# Nanobody mutations at the surface of a bacterial DRTGG domain

A loop valine, touched by three side chains of the starting binder, marks the site examined on this bacterial DRTGG domain-containing protein. The binder is a 126-residue nanobody. All structures are generated by computation, and the effects on binding are predicted from them rather than measured.

Target sequence: MSLTLAEIKVILNANVLTSKFDANTVIGMAYSADLMSDVLSFSQTDSLLITGLVDKTVVRTAHVANIKAIVFARGKVPNKDTVALADEKNIPLMITNFSKYESCGRLYEKGLRNSYDAK

Starting nanobody: EVQLVESGGGLVQPGGSLRLSCAASGRTSGIDEMAWYRQAPGKGRELVAGILKNGYTFYADSVKGRFTISRDNAKNTLYLQMNSLRPEDTAVYYCAAGVDDDDGDDDDDDDYGYYWGQGTLVTVSS

Predicted starting complex, target first:
Amino acid sequence: MSLTLAEIKVILNANVLTSKFDANTVIGMAYSADLMSDVLSFSQTDSLLITGLVDKTVVRTAHVANIKAIVFARGKVPNKDTVALADEKNIPLMITNFSKYESCGRLYEKGLRNSYDAK
Amino acid sequence: EVQLVESGGGLVQPGGSLRLSCAASGRTSGIDEMAWYRQAPGKGRELVAGILKNGYTFYADSVKGRFTISRDNAKNTLYLQMNSLRPEDTAVYYCAAGVDDDDGDDDDDDDYGYYWGQGTLVTVSS
Repeated sequence: MSLTLAEIKVILNANVLTSKFDANTVIGMAYSADLMSDVLSFSQTDSLLITGLVDKTVVRTAHVANIKAIVFARGKVPNKDTVALADEKNIPLMITNFSKYESCGRLYEKGLRNSYDAK
Repeated sequence: EVQLVESGGGLVQPGGSLRLSCAASGRTSGIDEMAWYRQAPGKGRELVAGILKNGYTFYADSVKGRFTISRDNAKNTLYLQMNSLRPEDTAVYYCAAGVDDDDGDDDDDDDYGYYWGQGTLVTVSS
């Protein structure tokens, strides 16, 4: 099951922060994490990271882990340098006012699952 | 550290306008992103609008076209122009600023520094 970034943006009522945003990008799975060692340990192709963290370390970790896009939960706003780094690394960033739990639930309900634990 | 002080709240009729201000003081050189949040009684705090240091802005869907965020970096002041106000805009409005902890007091860099004002009440009532 997969969703495009355009569909995810609508589902999460999200704002896009990066200038580089390919709405047709396909996301195969989603997961949430607030511990960067977990992000590094469980990297997956075509994945969306949902996180309550907003610092530049999140983007660096996502790049190393081959995360395809990032959603910041609870309306947390990243700084300019974090957005610039995401544009440089071609990782789209979005913000939602939904919590991590609500965001995961909404995507799960629309068929975007987490197969990470099966690997 | 940074102190944020909001002003400009008050009682206004539906369809009216208010302009909120947020003055930042203290070690303001580290301020990057600034935002307005609001919290209605019995509800969670929600992002209303944000502005990055480079001037990029974004808005919650519920306020797009009615609210305008801006900042004056020389004065370290954040503004929210609120037009076409509705009763559902009634809330305490909070100014927030993100601060780069590279210069901070923390021993551990895992804490992102986010400073909040005390809030200013906006009541929209006929």

Numbering is sequential along each chain and follows no antibody scheme. The valine, target V77, initially meets binder E33 in CDR1, L47 in the framework and F58 in CDR2. Each trial mutates the running best, beginning with this design.

## Trial 1: K53A

With K53A, the binder likely ranks above the starting design in predicted binding. Both lysine and alanine at this CDR2 position rest against target K80. After the mutation, binder D32 gains a salt bridge to K80, so removing a neighbouring positive charge plausibly helps. K53A is carried forward.

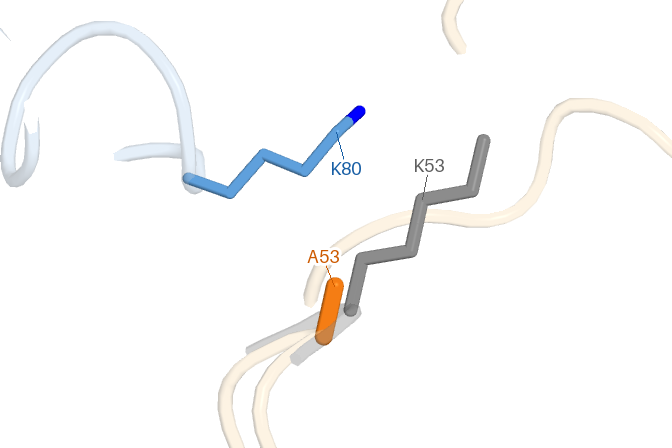
Binder mutation K53A beside target K80, with the old side chain gray, the new one orange and the target blue. Each close-up shows one of several predicted models, with close polar atoms joined by dashes; the text goes by what most predictions agree on, which may be fewer bonds.

## Trial 2: E33A+F58T+Y112F

The complex bearing E33A+F58T+Y112F is predicted to be far looser than with the running best. Beforehand, binder E33 contacts target V77 and N79, binder F58 covers target N15, L17, V77 and I95, and CDR3 residue Y112 meets target N79. The variant cannot be placed reliably. Losing an aromatic ring from a largely hydrophobic patch is a plausible cause, although F58T is not tested alone.

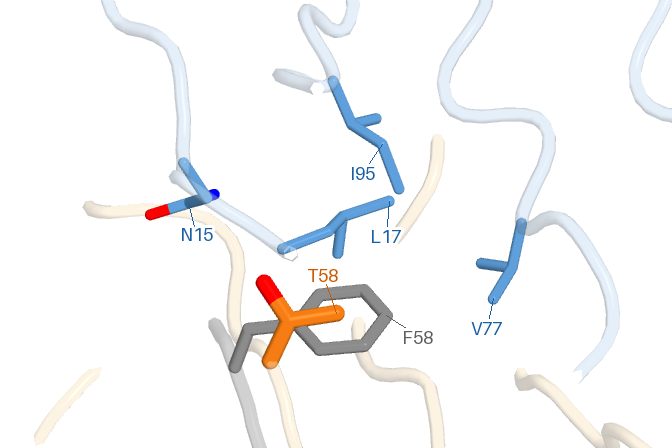
Binder mutation F58T with target N15, L17, V77 and I95.

## Trial 3: E33R+Y56I+V99D

Predicted binding under E33R+Y56I+V99D is improved. Binder R33 keeps the packing against target V77 and N79 and adds a hydrogen bond to the V77 backbone, as suits a long side chain rich in donors. In CDR2, I56 gives up the tyrosine's bond to the target V16 backbone and only grazes target L17 and V83. In CDR3, D99 brushes target N79, where valine had no lasting contact. The pose also shifts, so credit cannot be divided. All three mutations are kept.

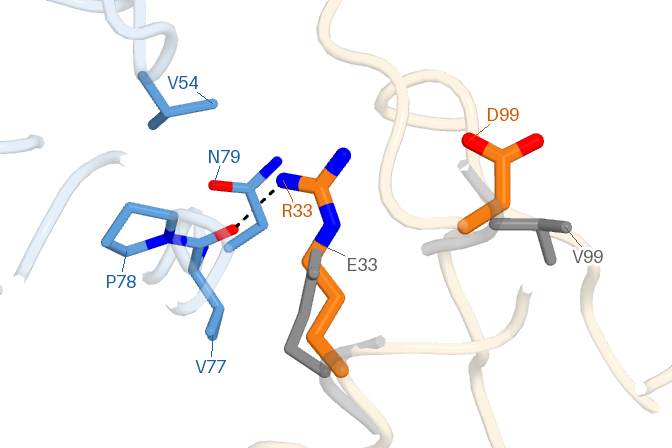
Binder mutations E33R+V99D with target V54, V77, P78 and N79.

## Trial 4: D32N+A53F+D102S

D32N+A53F+D102S leaves the predicted interaction about as it was. Neutral binder N32 loses the aspartate's salt bridge and hydrogen bond to target K80, which binder F53, like alanine, hardly reaches. CDR3 position 102 trades faint contacts with target K56 and N79 for one with K76. New hydrogen bonds from binder D100 and D103 to target N79 and D55 may compensate. The running best stands.

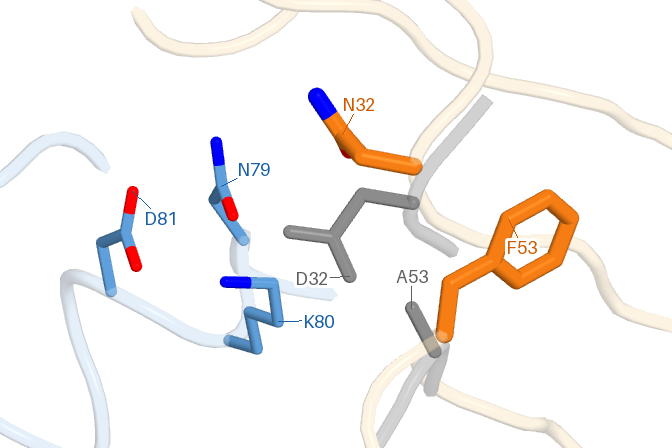
Binder mutations D32N+A53F with target N79, K80 and D81.

## Trial 5: Y59T+G104D

For the Y59T+G104D variant, computed binding is stronger than that of the running best. CDR2 position 59 keeps its backbone hydrogen bond to target N15, while CDR3 position 104 loses its bond to target D55. The gains lie elsewhere: the backbones of binder D106 and D107 bond to target K76 and R74, respectively, and D107 forms a salt bridge with R74. Replacing a flexible glycine may reshape this acidic loop toward the basic residues, but neither mutation is isolated. Both are carried forward.

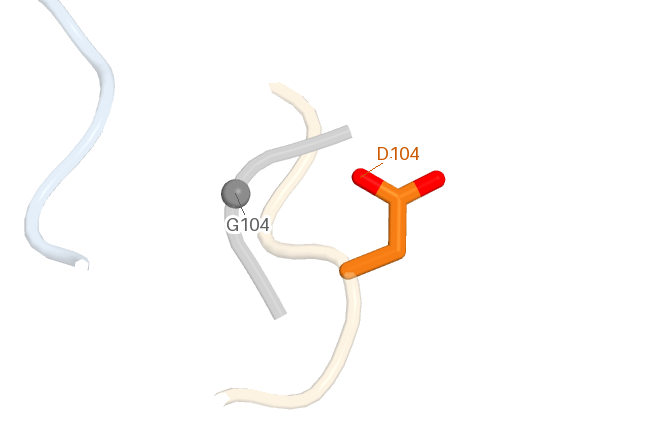
Binder mutation G104D with the two binders superimposed and no target residue near enough to draw.

## Trial 6: G30S+G98S

Grafting G30S+G98S onto the running best loosens its predicted grip. These positions, in CDR1 and CDR3, have no persistent target contact before or after. Nevertheless, binder D32 loses its salt bridge to target K80, and binder D106 its bond to target K76. One or both glycines may permit loop shapes that serine disfavors.

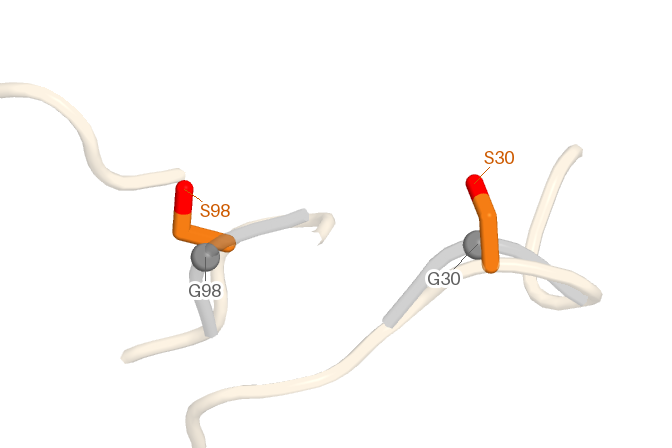
Binder mutations G30S+G98S, with no target residue near enough to draw.

## Trial 7: R33M+D102Y+Y114V

With R33M+D102Y+Y114V, the binder is predicted to rank far below the running best. Binder M33 still lies against target V77 but cannot donate arginine's hydrogen bond. In CDR3, V114 loses the tyrosine's bond to the same backbone, and Y102 merely skims target N79, where aspartate bonded to it and also touched target D55. The combined loss of polar contacts probably outweighs a new salt bridge between binder D111 and target K76.

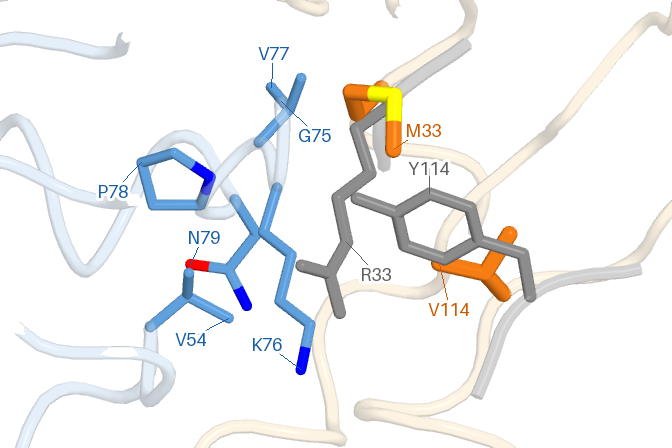
Binder mutations R33M+Y114V with target V54 and G75 through N79.

## Trial 8: L52W+I56L

The modelled complex bearing L52W+I56L is far looser than with the running best. In CDR2, L52 touches target K80, whereas W52 also reaches target L17, V77 and V83 and bonds to the P78 backbone. Binder L56 loses the isoleucine's faint contacts. Elsewhere, binder T59, D100 and D107 lose polar links to target N15, N79 and R74, although binder D61 gains links to target K9 and N15. The bulky indole may win local contact by displacing the wider interface.

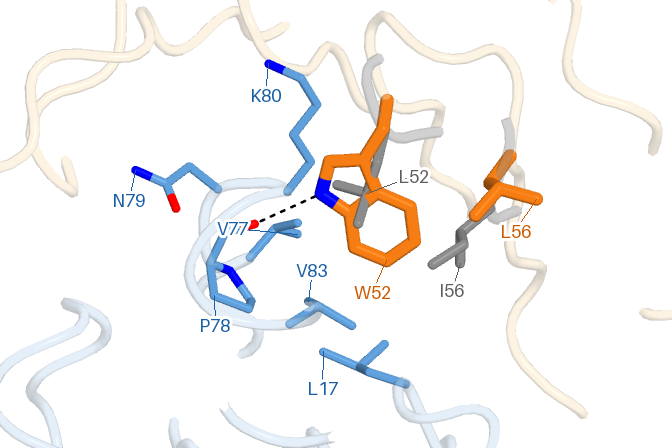
Binder mutations L52W+I56L with target L17, V77, P78, K80 and V83.

## Trial 9: L52Q+T59Q+D100Q

Binding under L52Q+T59Q+D100Q is predicted to be impaired. Binder Q52 exchanges leucine's packing against target K80 for glancing contacts with target L17, V77, P78 and V83, nonpolar partners ill suited to an amide. Binder Q59 and Q100 keep their backbone bonds to target N15 and N79. Q100 adds a bond to target K80, but that lysine loses its salt bridge with binder D32 and its contact with binder N54, which may contribute to the decline.

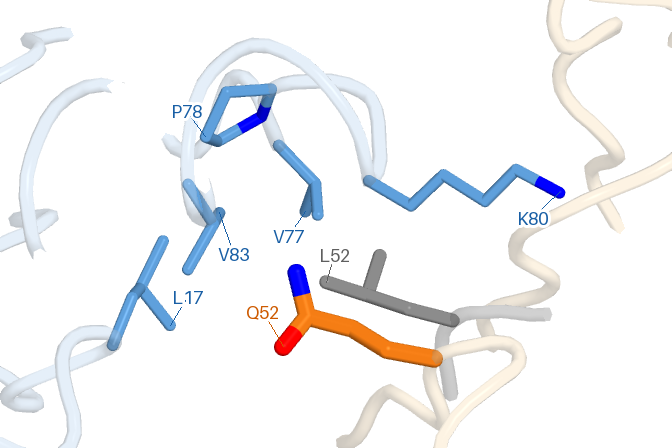
Binder mutation L52Q with target L17, V77, P78, K80 and V83.

## Trial 10: L52E+T59A+D100H

L52E+T59A+D100H greatly weakens the predicted interaction. No dependable pose emerges, so the fate of these positions' contacts with target K80, N15 and N79 is unknown. Binder positions 59 and 100 had bonded through their backbones, so suspicion falls tentatively on E52, which would bring a charge near nonpolar surface.

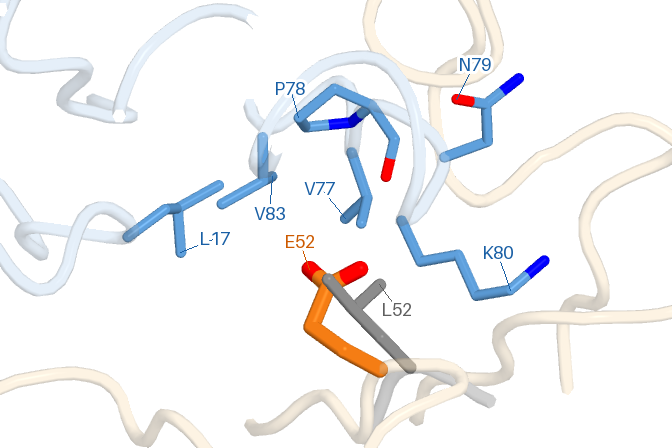
Binder mutation L52E, overlaid on the earlier pose, with target L17, V77, K80 and V83.

## Trial 11: D105Y

For the D105Y variant, expected binding is on par with that of the running best. This CDR3 aspartate only skirts target G52, L53, V54 and K76, and tyrosine just brushes L53, suggesting a peripheral position. Binder D100 and D106 lose backbone bonds to target N79 and K76 without evident cost. The mutation is not kept.

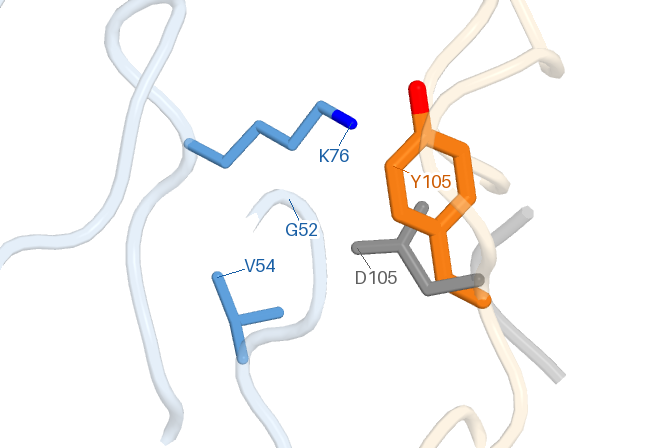
Binder mutation D105Y with target G52, V54 and K76.

## Trial 12: D105Y+Y114F

Adding D105Y+Y114F to the running best leaves its modelled grip essentially unchanged. Binder Y105 again makes only marginal contact, and binder F114 packs against target V77 in place of the tyrosine's hydrogen bond. Since D105Y alone is neutral, the hydroxyl appears dispensable when the ring remains. Neither mutation is retained.

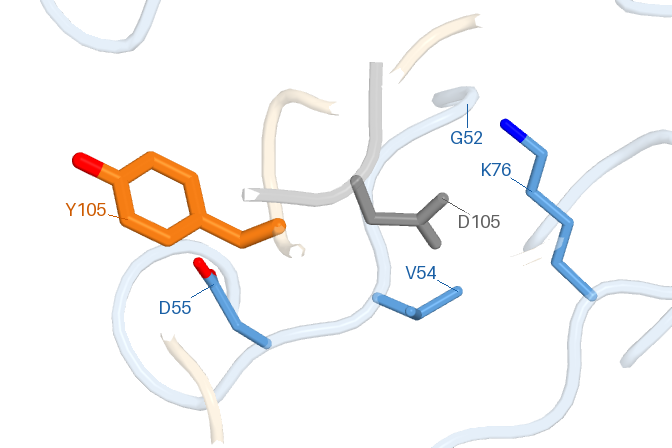
Binder mutation D105Y with target G52, V54, D55 and K76.

## Trial 13: D32Q+L52M+Y114W

With D32Q+L52M+Y114W, predicted binding ranks far below that of the running best. Beforehand, binder D32 and L52 engage target K80, and binder Y114 bonds to target V77. The variant's placement is too uncertain for contacts to explain the result. Charge loss at binder position 32 was tolerated in trial 4, so altered side-chain shapes may matter more.

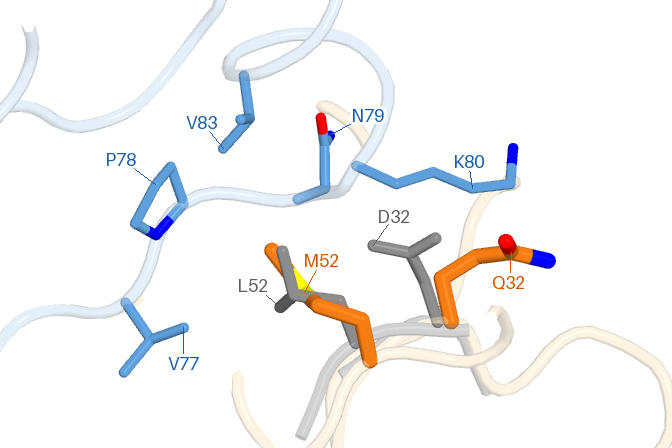
Binder mutations D32Q+L52M with target V77, P78, N79, K80 and V83.

## Trial 14: T59S

The complex bearing T59S is predicted to be about as tight as with the running best. Binder S59 keeps the backbone bond to target N15, which evidently does not need threonine's methyl group. Target R74 loses its salt bridge with binder D107 and its packing with binder Y112, at no apparent cost. Threonine stays.

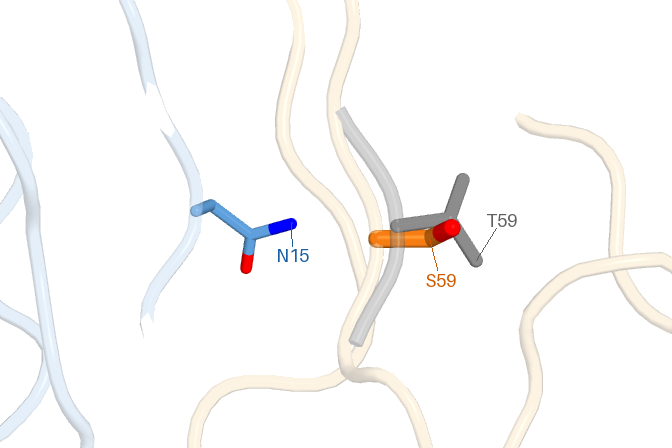
Binder mutation T59S with target N15.

## Trial 15: D107E

Computed binding under D107E is preserved. Binder D107 forms salt bridges with target R74, K76 and K100. The longer glutamate keeps the R74 bridge and packs against target D34, G52 and K100, perhaps an even trade. Both acids sit near the like charge of target D34. The running best is unchanged.

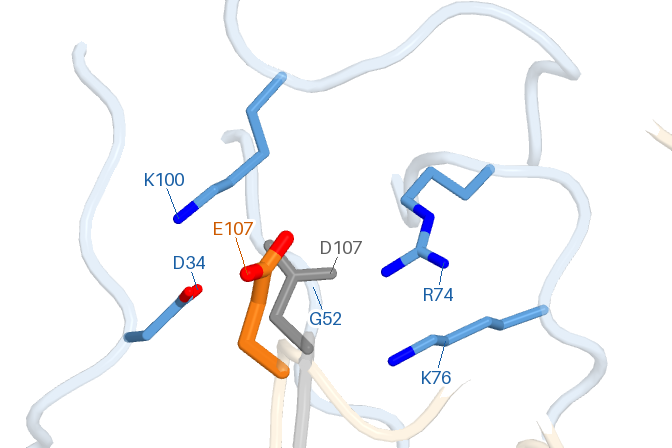
Binder mutation D107E with target D34, G52, R74, K76 and K100.

## E33R+K53A+Y56I+Y59T+V99D+G104D

The overall best is the design from trial 5, whose predicted binding is far better than that of the start and whose interface is modelled with confidence.

Final nanobody: EVQLVESGGGLVQPGGSLRLSCAASGRTSGIDRMAWYRQAPGKGRELVAGILANGITFTADSVKGRFTISRDNAKNTLYLQMNSLRPEDTAVYYCAAGDDDDDDDDDDDDDYGYYWGQGTLVTVSS

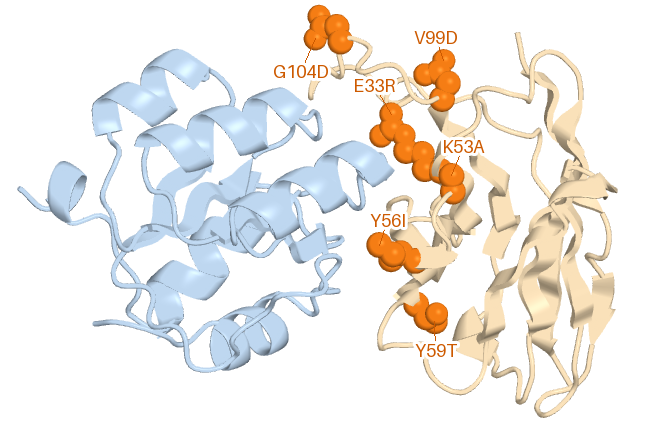
The whole final complex, with the target pale blue, the binder pale orange and side chains that differ from the start as orange spheres.

The predictions favor a binder that hydrogen bonds to the target backbone from R74 to V77, here through binder R33, Y37, Y112 and Y114, although phenylalanine also serves at 114. They favor hydrophobic cover of target L17, V77 and I95, shared by binder L47 and F58. Acidic binder residues D32 and D107 complement target K80 and the R74, K76 and K100 cluster, though individual salt bridges appear expendable. Binder position 53 fares better uncharged than as lysine, while 59 accepts threonine or serine and 105 aspartate or tyrosine.

The changes to avoid are inferred from combined mutations. In the binder, they are replacing L52, shrinking F58, exchanging both G30 and G98 for serine, and removing the hydrogen bonds of R33, D102 and Y114 together.